# Side-chain swaps in a nanobody against a DUF3606 protein

The site on this DUF3606 domain-containing protein from Alphaproteobacteria poses a mixed chemical problem. Leucines and a tryptophan lie among arginines, aspartates and glutamines, so a binder must cover nonpolar surface while finding partners for the polar groups it buries.

Target sequence: MAARQPIATAPKDGSKVTVYWTDGNGVMNESIAQYRSAERLKALGGDVDPNDIGWWAAIDGHTQKKIDPTSWRPASGDDDDDS

Starting nanobody (VHH) sequence: QVQLQESGGGLVQPGSSLRLSCAASGFNKSVYYMHWVRQAPGKGPEWVSIINNKGTYINYATSVKGRFSISRDNPSKTLYLQMNSLRPEDSAVYYCARSFEGNFDDDGGYYYDYRGQGTQVTVSS

Predicted complex (target, then binder):
Amino acid sequence: MAARQPIATAPKDGSKVTVYWTDGNGVMNESIAQYRSAERLKALGGDVDPNDIGWWAAIDGHTQKKIDPTSWRPASGDDDDDS
Amino acid sequence: QVQLQESGGGLVQPGSSLRLSCAASGFNKSVYYMHWVRQAPGKGPEWVSIINNKGTYINYATSVKGRFSISRDNPSKTLYLQMNSLRPEDSAVYYCARSFEGNFDDDGGYYYDYRGQGTQVTVSS
């Protein structure tokens, strides 16, 4: 059983977690998301754009979108590195 | 204000070449991988090619390998697709798209953050 936690406690290391966020229509959504940190962005390209920092969620089969989640929980049992 | 603007499409005969360009602005290209994706009328999007942020990894869809060549020029913020030996089945709107670190979906495909408005390529005799 994985309880929801405030988003401030979520791991920001780029690992996939389940997040909860409210869209522009006021609908609560549950998505798999990853945090893009300032540190990681700097390591990749040097100059950090604040608009890149934050939570990016898979919203369909082909798209990630920056979102503002309020809570999270650990992803259940799936491993996302099986490439 | 991420902006991706494709250009260089047109109407050409089979066997012709075209060079597509994608002008990228509003983000640090040295961070992101870039792709070409195409969509023919009535079909879903088809991934065409990838180039990583450093230009050291390049790959192509089987249907275009040997005919198409992706490149990037990070100082001019431009992505290119050189298309040779064009065939009618290459007719599509071509989009450039960006992704973060080859961020895979569960099927081994890519997620994209943004894509451009596209440039039409039409190959007909």
């Amino acid at each position: 059983m994985a309880a929801r936690q405030p988003i401030a406690t979520a791991p920001k290391d780029g690992s996939k977690v389940t997040v909860y966020w409210t869209d522009g229509n006021g609908v609560m959504n549950e998505s798999i998301a990853q945090y893009r940190s300032a540190e990681r962005l700097k390591a990749l390209g040097g100059d950090v754009d604040p608009n890149d920092i934050g939570w990016w969620a898979a919203i369909d089969g082909h798209t990630q979108k920056k979102i503002d989640p309020t809570s999270w929980r650990p992803a259940s049992g799936d491993d996302d590195d099986d490439s | 204000q991420v902006q991706l603007q494709e250009s260089g499409g047109g109407l050409v005969q089979p066997g012709s070449s075209l060079r597509l360009s994608c002008a990228a602005s509003g983000f640090n290209k040295s961070v992101y991988y870039m792709h070409w994706v195409r969509q023919a009328p009535g079909k879903g999007p088809e991934w065409v090619s990838i180039i990583n942020n450093k230009g050291t990894y390049i790959n192509y869809a089987t249907s275009v390998k040997g005919r198409f060549s992706i490149s990037r020029d990070n100082p001019s913020k431009t992505l290119y697709l050189q298309m040779n030996s064009l065939r009618p089945e290459d007719s599509a709107v071509y989009y450039c798209a960006r992704s973060f670190e080859g961020n895979f979906d569960d099927d081994g495909g890519y997620y994209y953050d943004y894509r451009g408005q596209g440039t039409q390529v039409t190959v007909s005799s």

All structures and binding effects here are computed by a model, not measured. Numbering is sequential along each chain and follows no antibody scheme. Each mutant is compared with its parent, the best design so far, and residues belong to the binder unless assigned to the target.

## 1. N28Y and Y111M

Carrying N28Y and Y111M, the modelled complex appears less stable than the parent's. In CDR1, N28 hydrogen-bonds to the backbone of target D47, while Y111 in CDR3 lies against target A58, G61, H62, T63 and Q64. The mutant cannot be placed reliably, and either swap could be responsible. Neither is kept.

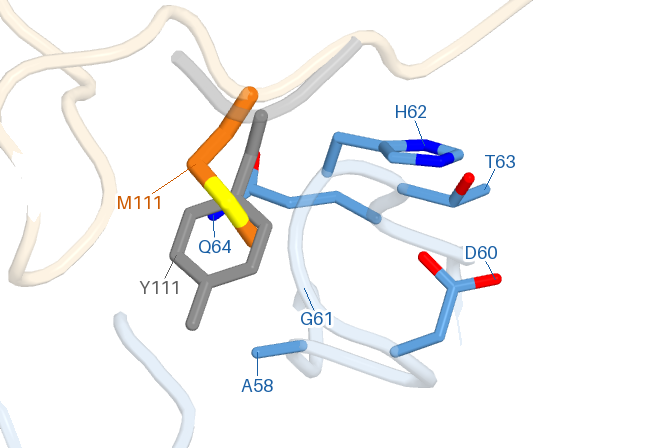
Y111M beside target A58 and D60 to Q64, with the old side chain gray, the new one orange and target residues blue. In every panel, a dashed line is a polar contact in that particular model; some don't hold up in repeat predictions, and the text doesn't count them.

## 2. Y111F

Y111F, placed in the parent, shifts predicted binding unfavorably. Phenylalanine keeps the ring that covers target A58 and G61 to Q64 but lacks the hydroxyl. This partly polar patch may prefer a ring with a polar tip, although the mutant's geometry is too uncertain to confirm it.

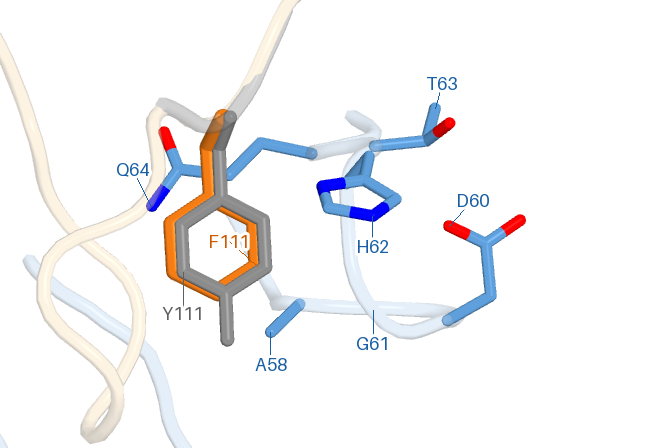
Y111F with target A58 and D60 to Q64.

## 3. Y32W and Y112L

In the Y32W and Y112L mutant, the computed interaction is greatly weakened. Y32 in CDR1 rests against target D52 and hydrogen-bonds to it, an arrangement that bulkier tryptophan may not reproduce. Y112 in CDR3 touches target H62 and pairs its backbone with those of target H62 and Q64. No dependable structure emerges, and the two effects cannot be separated.

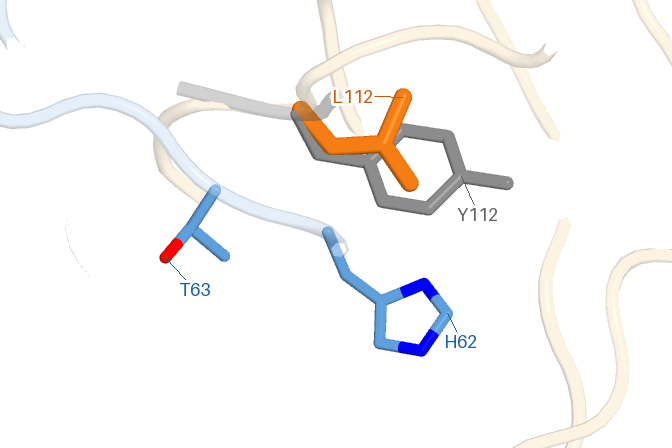
Y112L next to target H62 and T63.

## 4. N28D and R98Q

N28D and R98Q in the binder sharply weaken predicted binding. R98 in CDR3 sits near the like charge of target R36, so a neutral glutamine might seem helpful. However, N28D replaces the amide bonded to the backbone of target D47 with a negative charge beside an acidic loop. Repulsion there is plausible, but neither swap is isolated and the new contacts are unresolved.

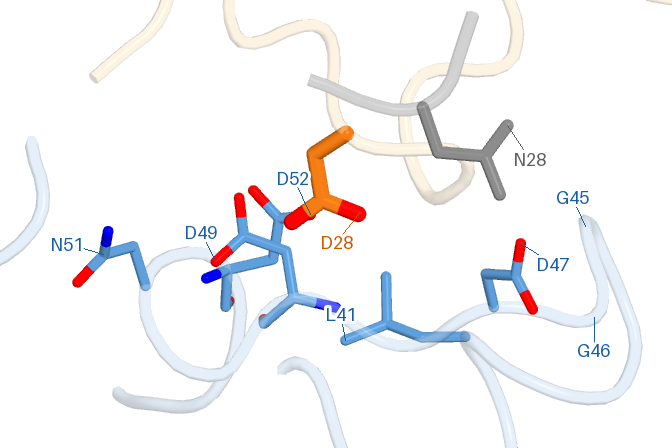
N28D laid onto the parent's pose, near target D47, D49 and D52.

## 5. Y110I

With Y110I, the binder is expected to rank below the parent. Y110 in CDR3 only grazes target H62, so its contacts do not explain the loss. The branched isoleucine may disturb the loop's shape, though the model offers no reliable geometry to check.

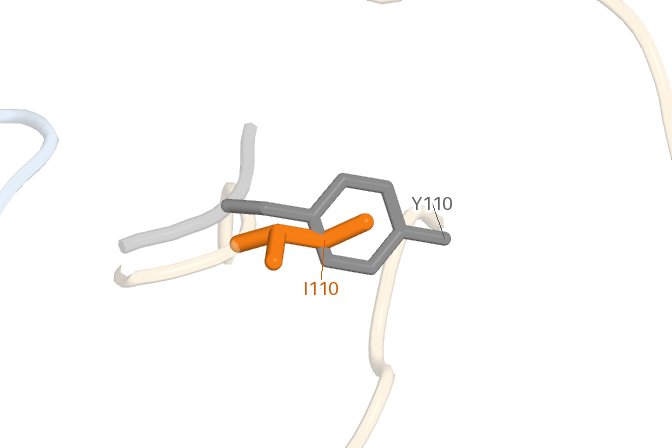
Y110I, with no target residue close enough to draw.

## 6. F100Y and D113Y

Predicted binding by the F100Y and D113Y mutant falls far behind the parent's. Both positions are in CDR3: F100 nestles against target R36, L41 and L44, and D113 forms a salt bridge with target R36 while touching target W56. The swaps add a hydroxyl near the leucines and remove the arginine's countercharge. Either could be costly, and the mutant's placement is uncertain.

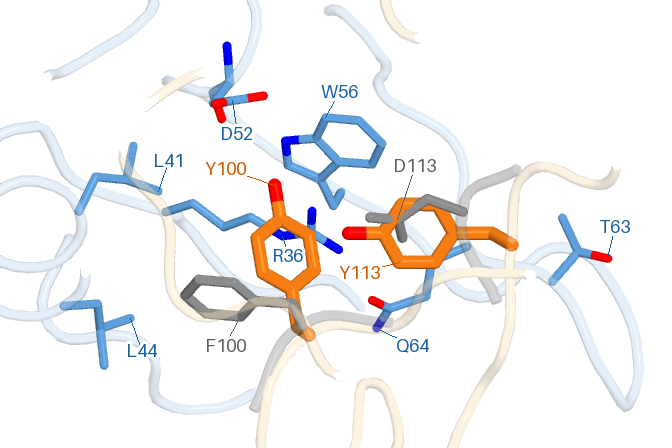
F100Y and D113Y laid onto the parent's pose, with target R36, L41, L44 and W56.

## 7. Y112T

Carrying Y112T, the modelled complex appears more stable than the parent's. Threonine gives up packing against target H62 but keeps the backbone hydrogen bonds to target H62 and Q64. Elsewhere in CDR3, the G102 backbone gains a hydrogen bond to target Q34, and D105 gains one to target H62. Threonine favors extended backbones, which may suit this strand-like pairing. This mutant becomes the parent.

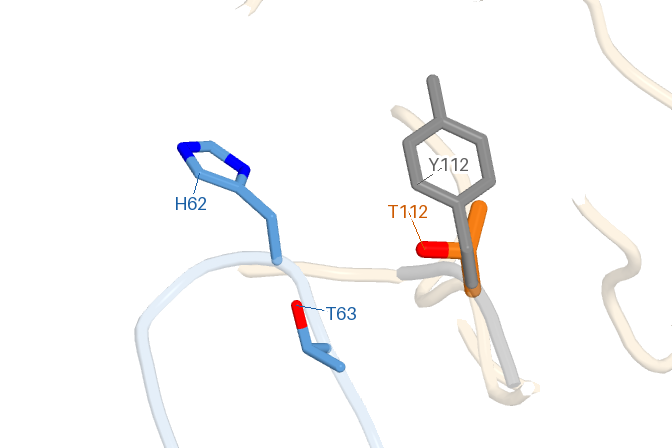
Y112T beside target H62 and T63.

## 8. D105Y and D106E

Introduced together, D105Y and D106E shift computed binding unfavorably. In the parent, D105 hydrogen-bonds to target H62 and D106 brushes target G61. Neither replacement holds a lasting contact, so the larger side chains seem to offer nothing in exchange for the lost bond.

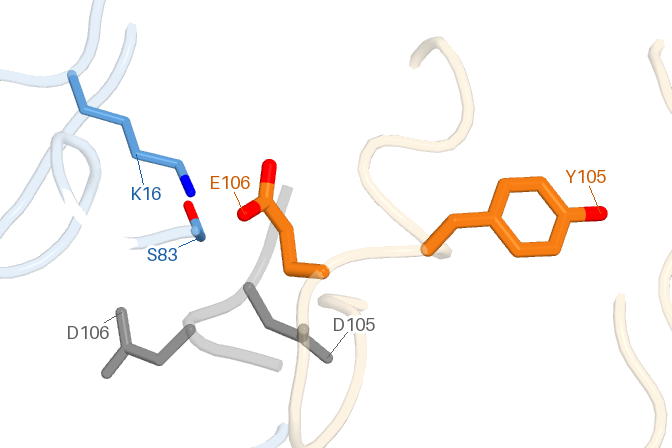
D105Y and D106E, with the parent laid onto the new pose and target K16 and S83 drawn.

## 9. N103Q and F104E

In the N103Q and F104E mutant, the predicted interaction is roughly preserved. Q103 keeps the asparagine's hydrogen bond and packing with target Q34 but loses both with target Q64. The backbone bond from position 104 to target K16 fades to a marginal contact, and G102 loses its bond to target Q34. New packing of E101 on target L44 and D113 on target Q64 may compensate. The parent is retained.

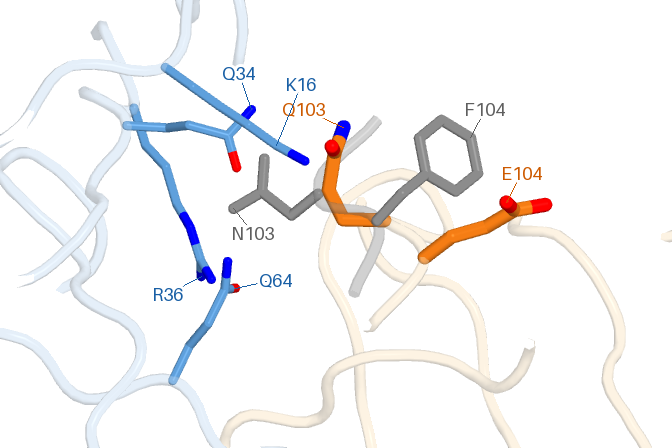
N103Q and F104E with target K16, Q34, R36 and Q64.

## 10. N103Q

N103Q alone weakens predicted binding. Glutamine still lies against target Q34 and Q64 and now reaches target R36, trading the hydrogen bond to Q34 for one to that arginine. The G102 backbone also releases target Q34, suggesting that the extra methylene displaces this part of CDR3.

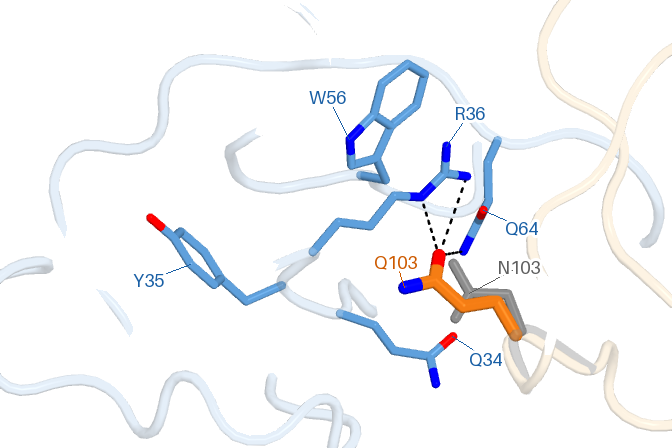
N103Q among target Q34, Y35, R36, W56 and Q64.

## 11. V31Y

With V31Y, the binder is predicted to rank far below the parent. V31 in CDR1 fits against target L44 and G45. Tyrosine instead contacts target L41, L44 and D52 and hydrogen-bonds to the backbone of target D47. Y32 gains a bond to target R36, while G102 loses its bond to target Q34. The added contacts do not explain so large a drop, though the ring may force a poorer overall fit.

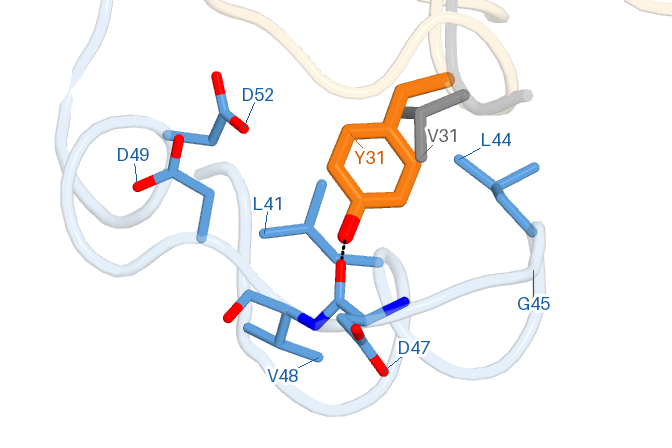
V31Y near target L41, L44, G45, D47 and D52.

## 12. N103H and D105N

Computed binding by the N103H and D105N mutant surpasses the parent's. Histidine keeps the packing on target Q34 and Q64 and the hydrogen bond to the latter, gives up the bond to Q34, and adds packing on target R36. N105 only skims target G61 and H62, without the aspartate's hydrogen bond. The flat imidazole may fit well among these long polar side chains, but removing a charge at 105 could also contribute. Both swaps carry forward.

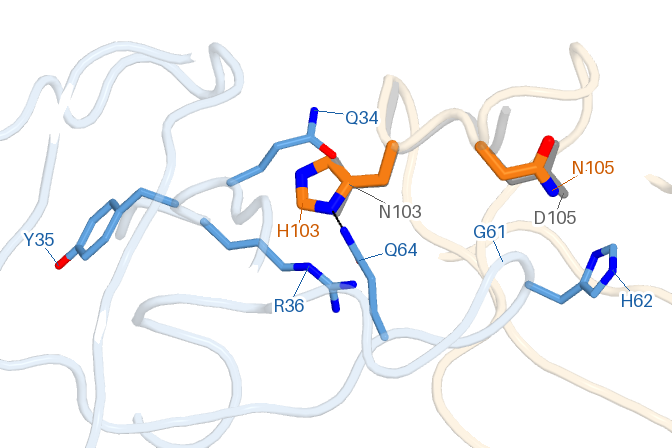
N103H and D105N with target Q34, R36, G61, H62 and Q64.

## 13. Y111S

Carrying Y111S, the modelled complex appears far less stable than the parent's and has no well-defined arrangement. Serine offers a hydroxyl but cannot span target A58 and G61 to Q64 as tyrosine does. Together with Y111F, this suggests that both ring and hydroxyl matter.

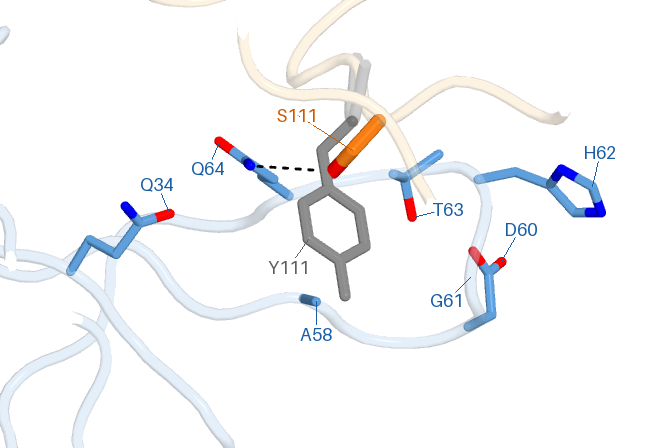
Y111S with target Q34, A58 and D60 to Q64.

## 14. F104E

F104E, placed in the current parent, shifts predicted binding unfavorably. The backbone bond to target K16 disappears, and glutamate finds no stable partner. G102 loses its bond to target Q34, and H103 loses its packing on target R36 and its bond to target Q64. Gains elsewhere (V31 on target G45, framework P45 on target H62, and an R98 salt bridge to target D52) apparently cannot offset the loosened CDR3.

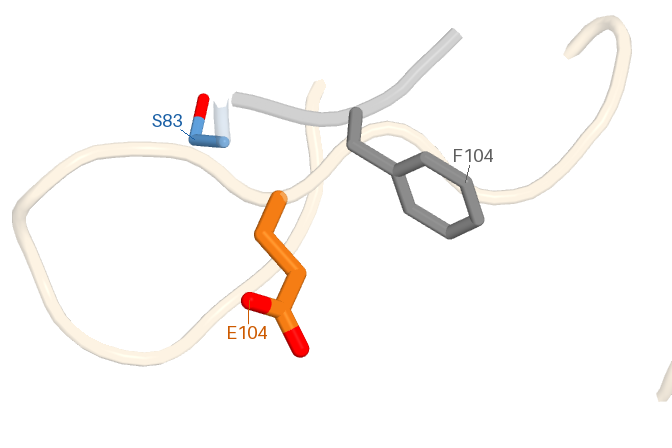
F104E with target S83.

## 15. H103Q and T112Y

In the H103Q and T112Y mutant, the computed interaction is much weaker. Q103 hydrogen-bonds to target R36 and Q64 but packs only against target Q34, which loses its bond from G102. Y112 keeps the backbone pairing with target H62 and Q64. Both residues fared worse in earlier single-swap comparisons, so both probably contribute.

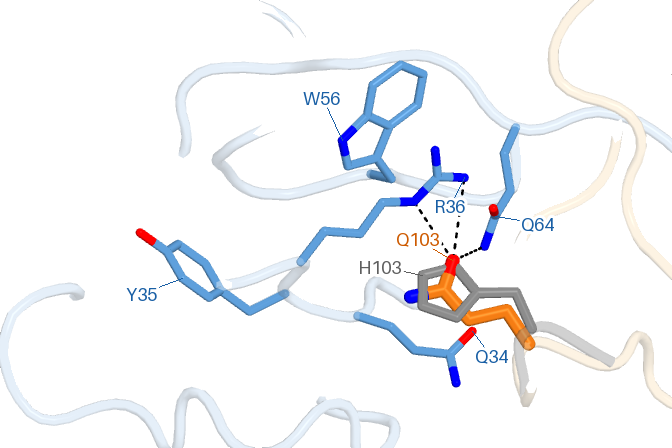
H103Q among target Q34, Y35, R36, W56 and Q64.

## 16. K29F and F104E

K29F and F104E in the binder greatly weaken predicted binding. Position 29 in CDR1 has no persistent target contact with either side chain. As with F104E alone, the bonds to target K16 and Q34 vanish and H103 loosens its hold on target R36 and Q64. P45 gains contact with target H62, and N105 bonds to the backbone of target G61. These contacts do not explain why the drop is larger here.

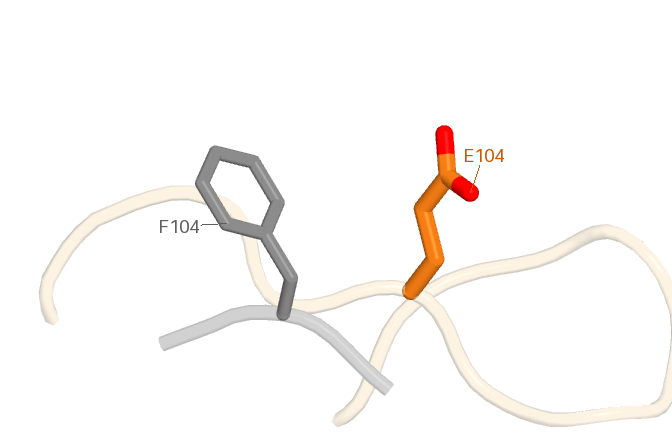
F104E, with no target residue near enough to show.

## 17. G26R and Y111W

With G26R and Y111W, the binder is expected to rank far below the parent. Where G26 in CDR1 scarcely reaches target D49, arginine forms a salt bridge, and W111 covers the same target residues as tyrosine. S30, R98 and N105 gain polar contacts with target L44, D52 and G61, respectively. However, N28 loses its bond to target D47 and Y32 its packing on target D52. Either the loss of a flexible glycine or the larger indole may unseat CDR1.

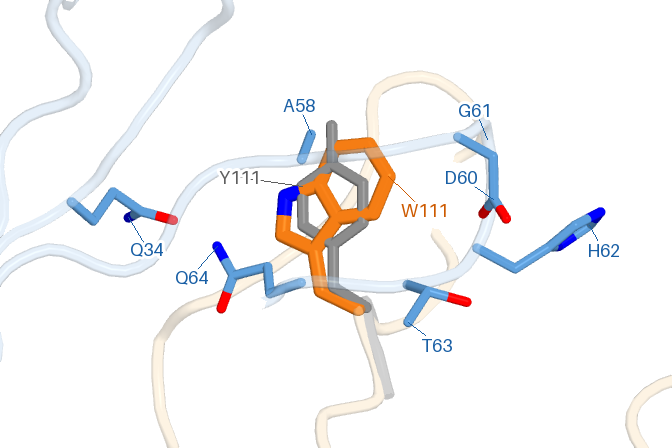
Y111W with target Q34, A58 and D60 to Q64.

## 18. D113Y

Predicted binding by the D113Y mutant trails the parent's by a wide margin. Tyrosine cannot form the salt bridge to target R36 and may crowd target W56, although its placement is unresolved. This swap alone could account for the loss in mutant 6, leaving the effect of F100Y unknown.

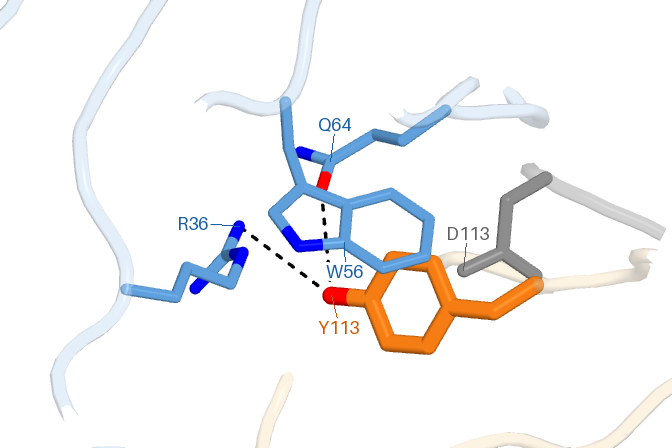
D113Y beside target R36, W56 and Q64.

## 19. K29F and D107Y

Carrying K29F and D107Y, the modelled complex appears more stable than the parent's. D107 in CDR3 hardly meets target H62, whereas tyrosine lies against both target G61 and H62. V31 also gains packing on target G45. F29, like the lysine, makes no lasting contact, so the ring at 107 is the likelier cause, though neither swap is tested alone. Both are kept.

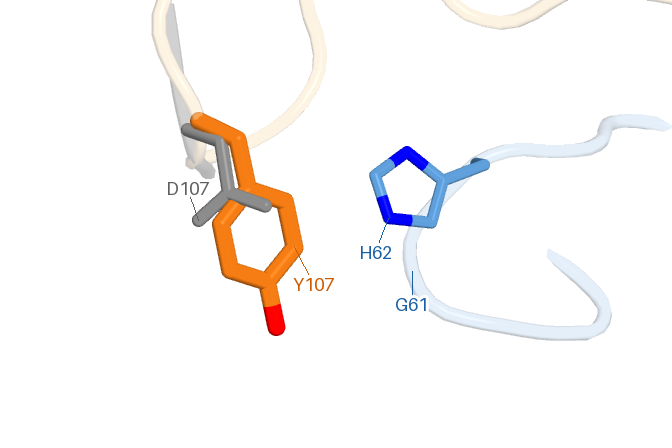
D107Y beside target G61 and H62.

## The final design and what the predictions favor

Mutant 19 is the best design overall, with predicted binding far above that of the start. It carries K29F, N103H, D105N, D107Y and Y112T.

Final sequence: QVQLQESGGGLVQPGSSLRLSCAASGFNFSVYYMHWVRQAPGKGPEWVSIINNKGTYINYATSVKGRFSISRDNPSKTLYLQMNSLRPEDSAVYYCARSFEGHFNDYGGYYTDYRGQGTQVTVSS

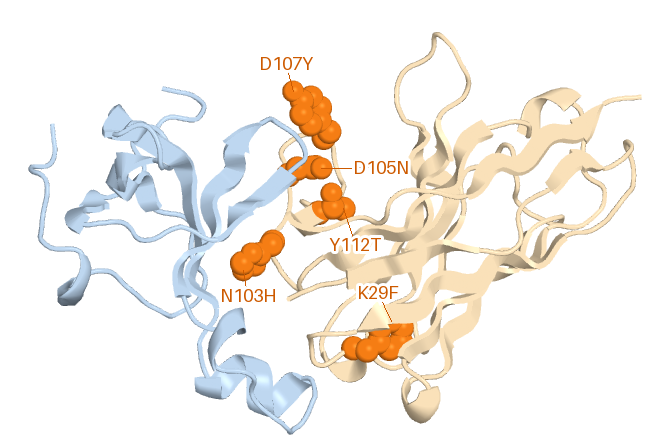
The final complex, with the target pale blue, the binder pale orange and side chains that differ from the start as orange spheres.

The predictions favor an interface carried mainly by CDR3. They prefer tyrosine at 111 over target A58 and G61 to Q64, aspartate at 113 opposite target R36, and threonine at 112, where the backbone does the bonding. Histidine at 103 and tyrosine at 107 add flat packing surfaces, although each is supported only as part of a pair. F100 covers the target's helical leucines, and phenylalanine at 104 appears to help maintain backbone bonds to target K16 and Q34. In CDR1, the favored arrangement is a compact valine at 31 against target L44, with N28 and Y32 hydrogen-bonding to target D47 and D52.

The predictions disfavor a bulky ring at 31, isoleucine at 110, loss of the ring or hydroxyl at 111, and tyrosine in place of the acid at 113. Glutamine at 103 and glutamate at 104 are each unfavorable as single swaps, though roughly neutral together. Added contacts do not ensure better predicted binding, particularly when existing backbone hydrogen bonds are lost in exchange.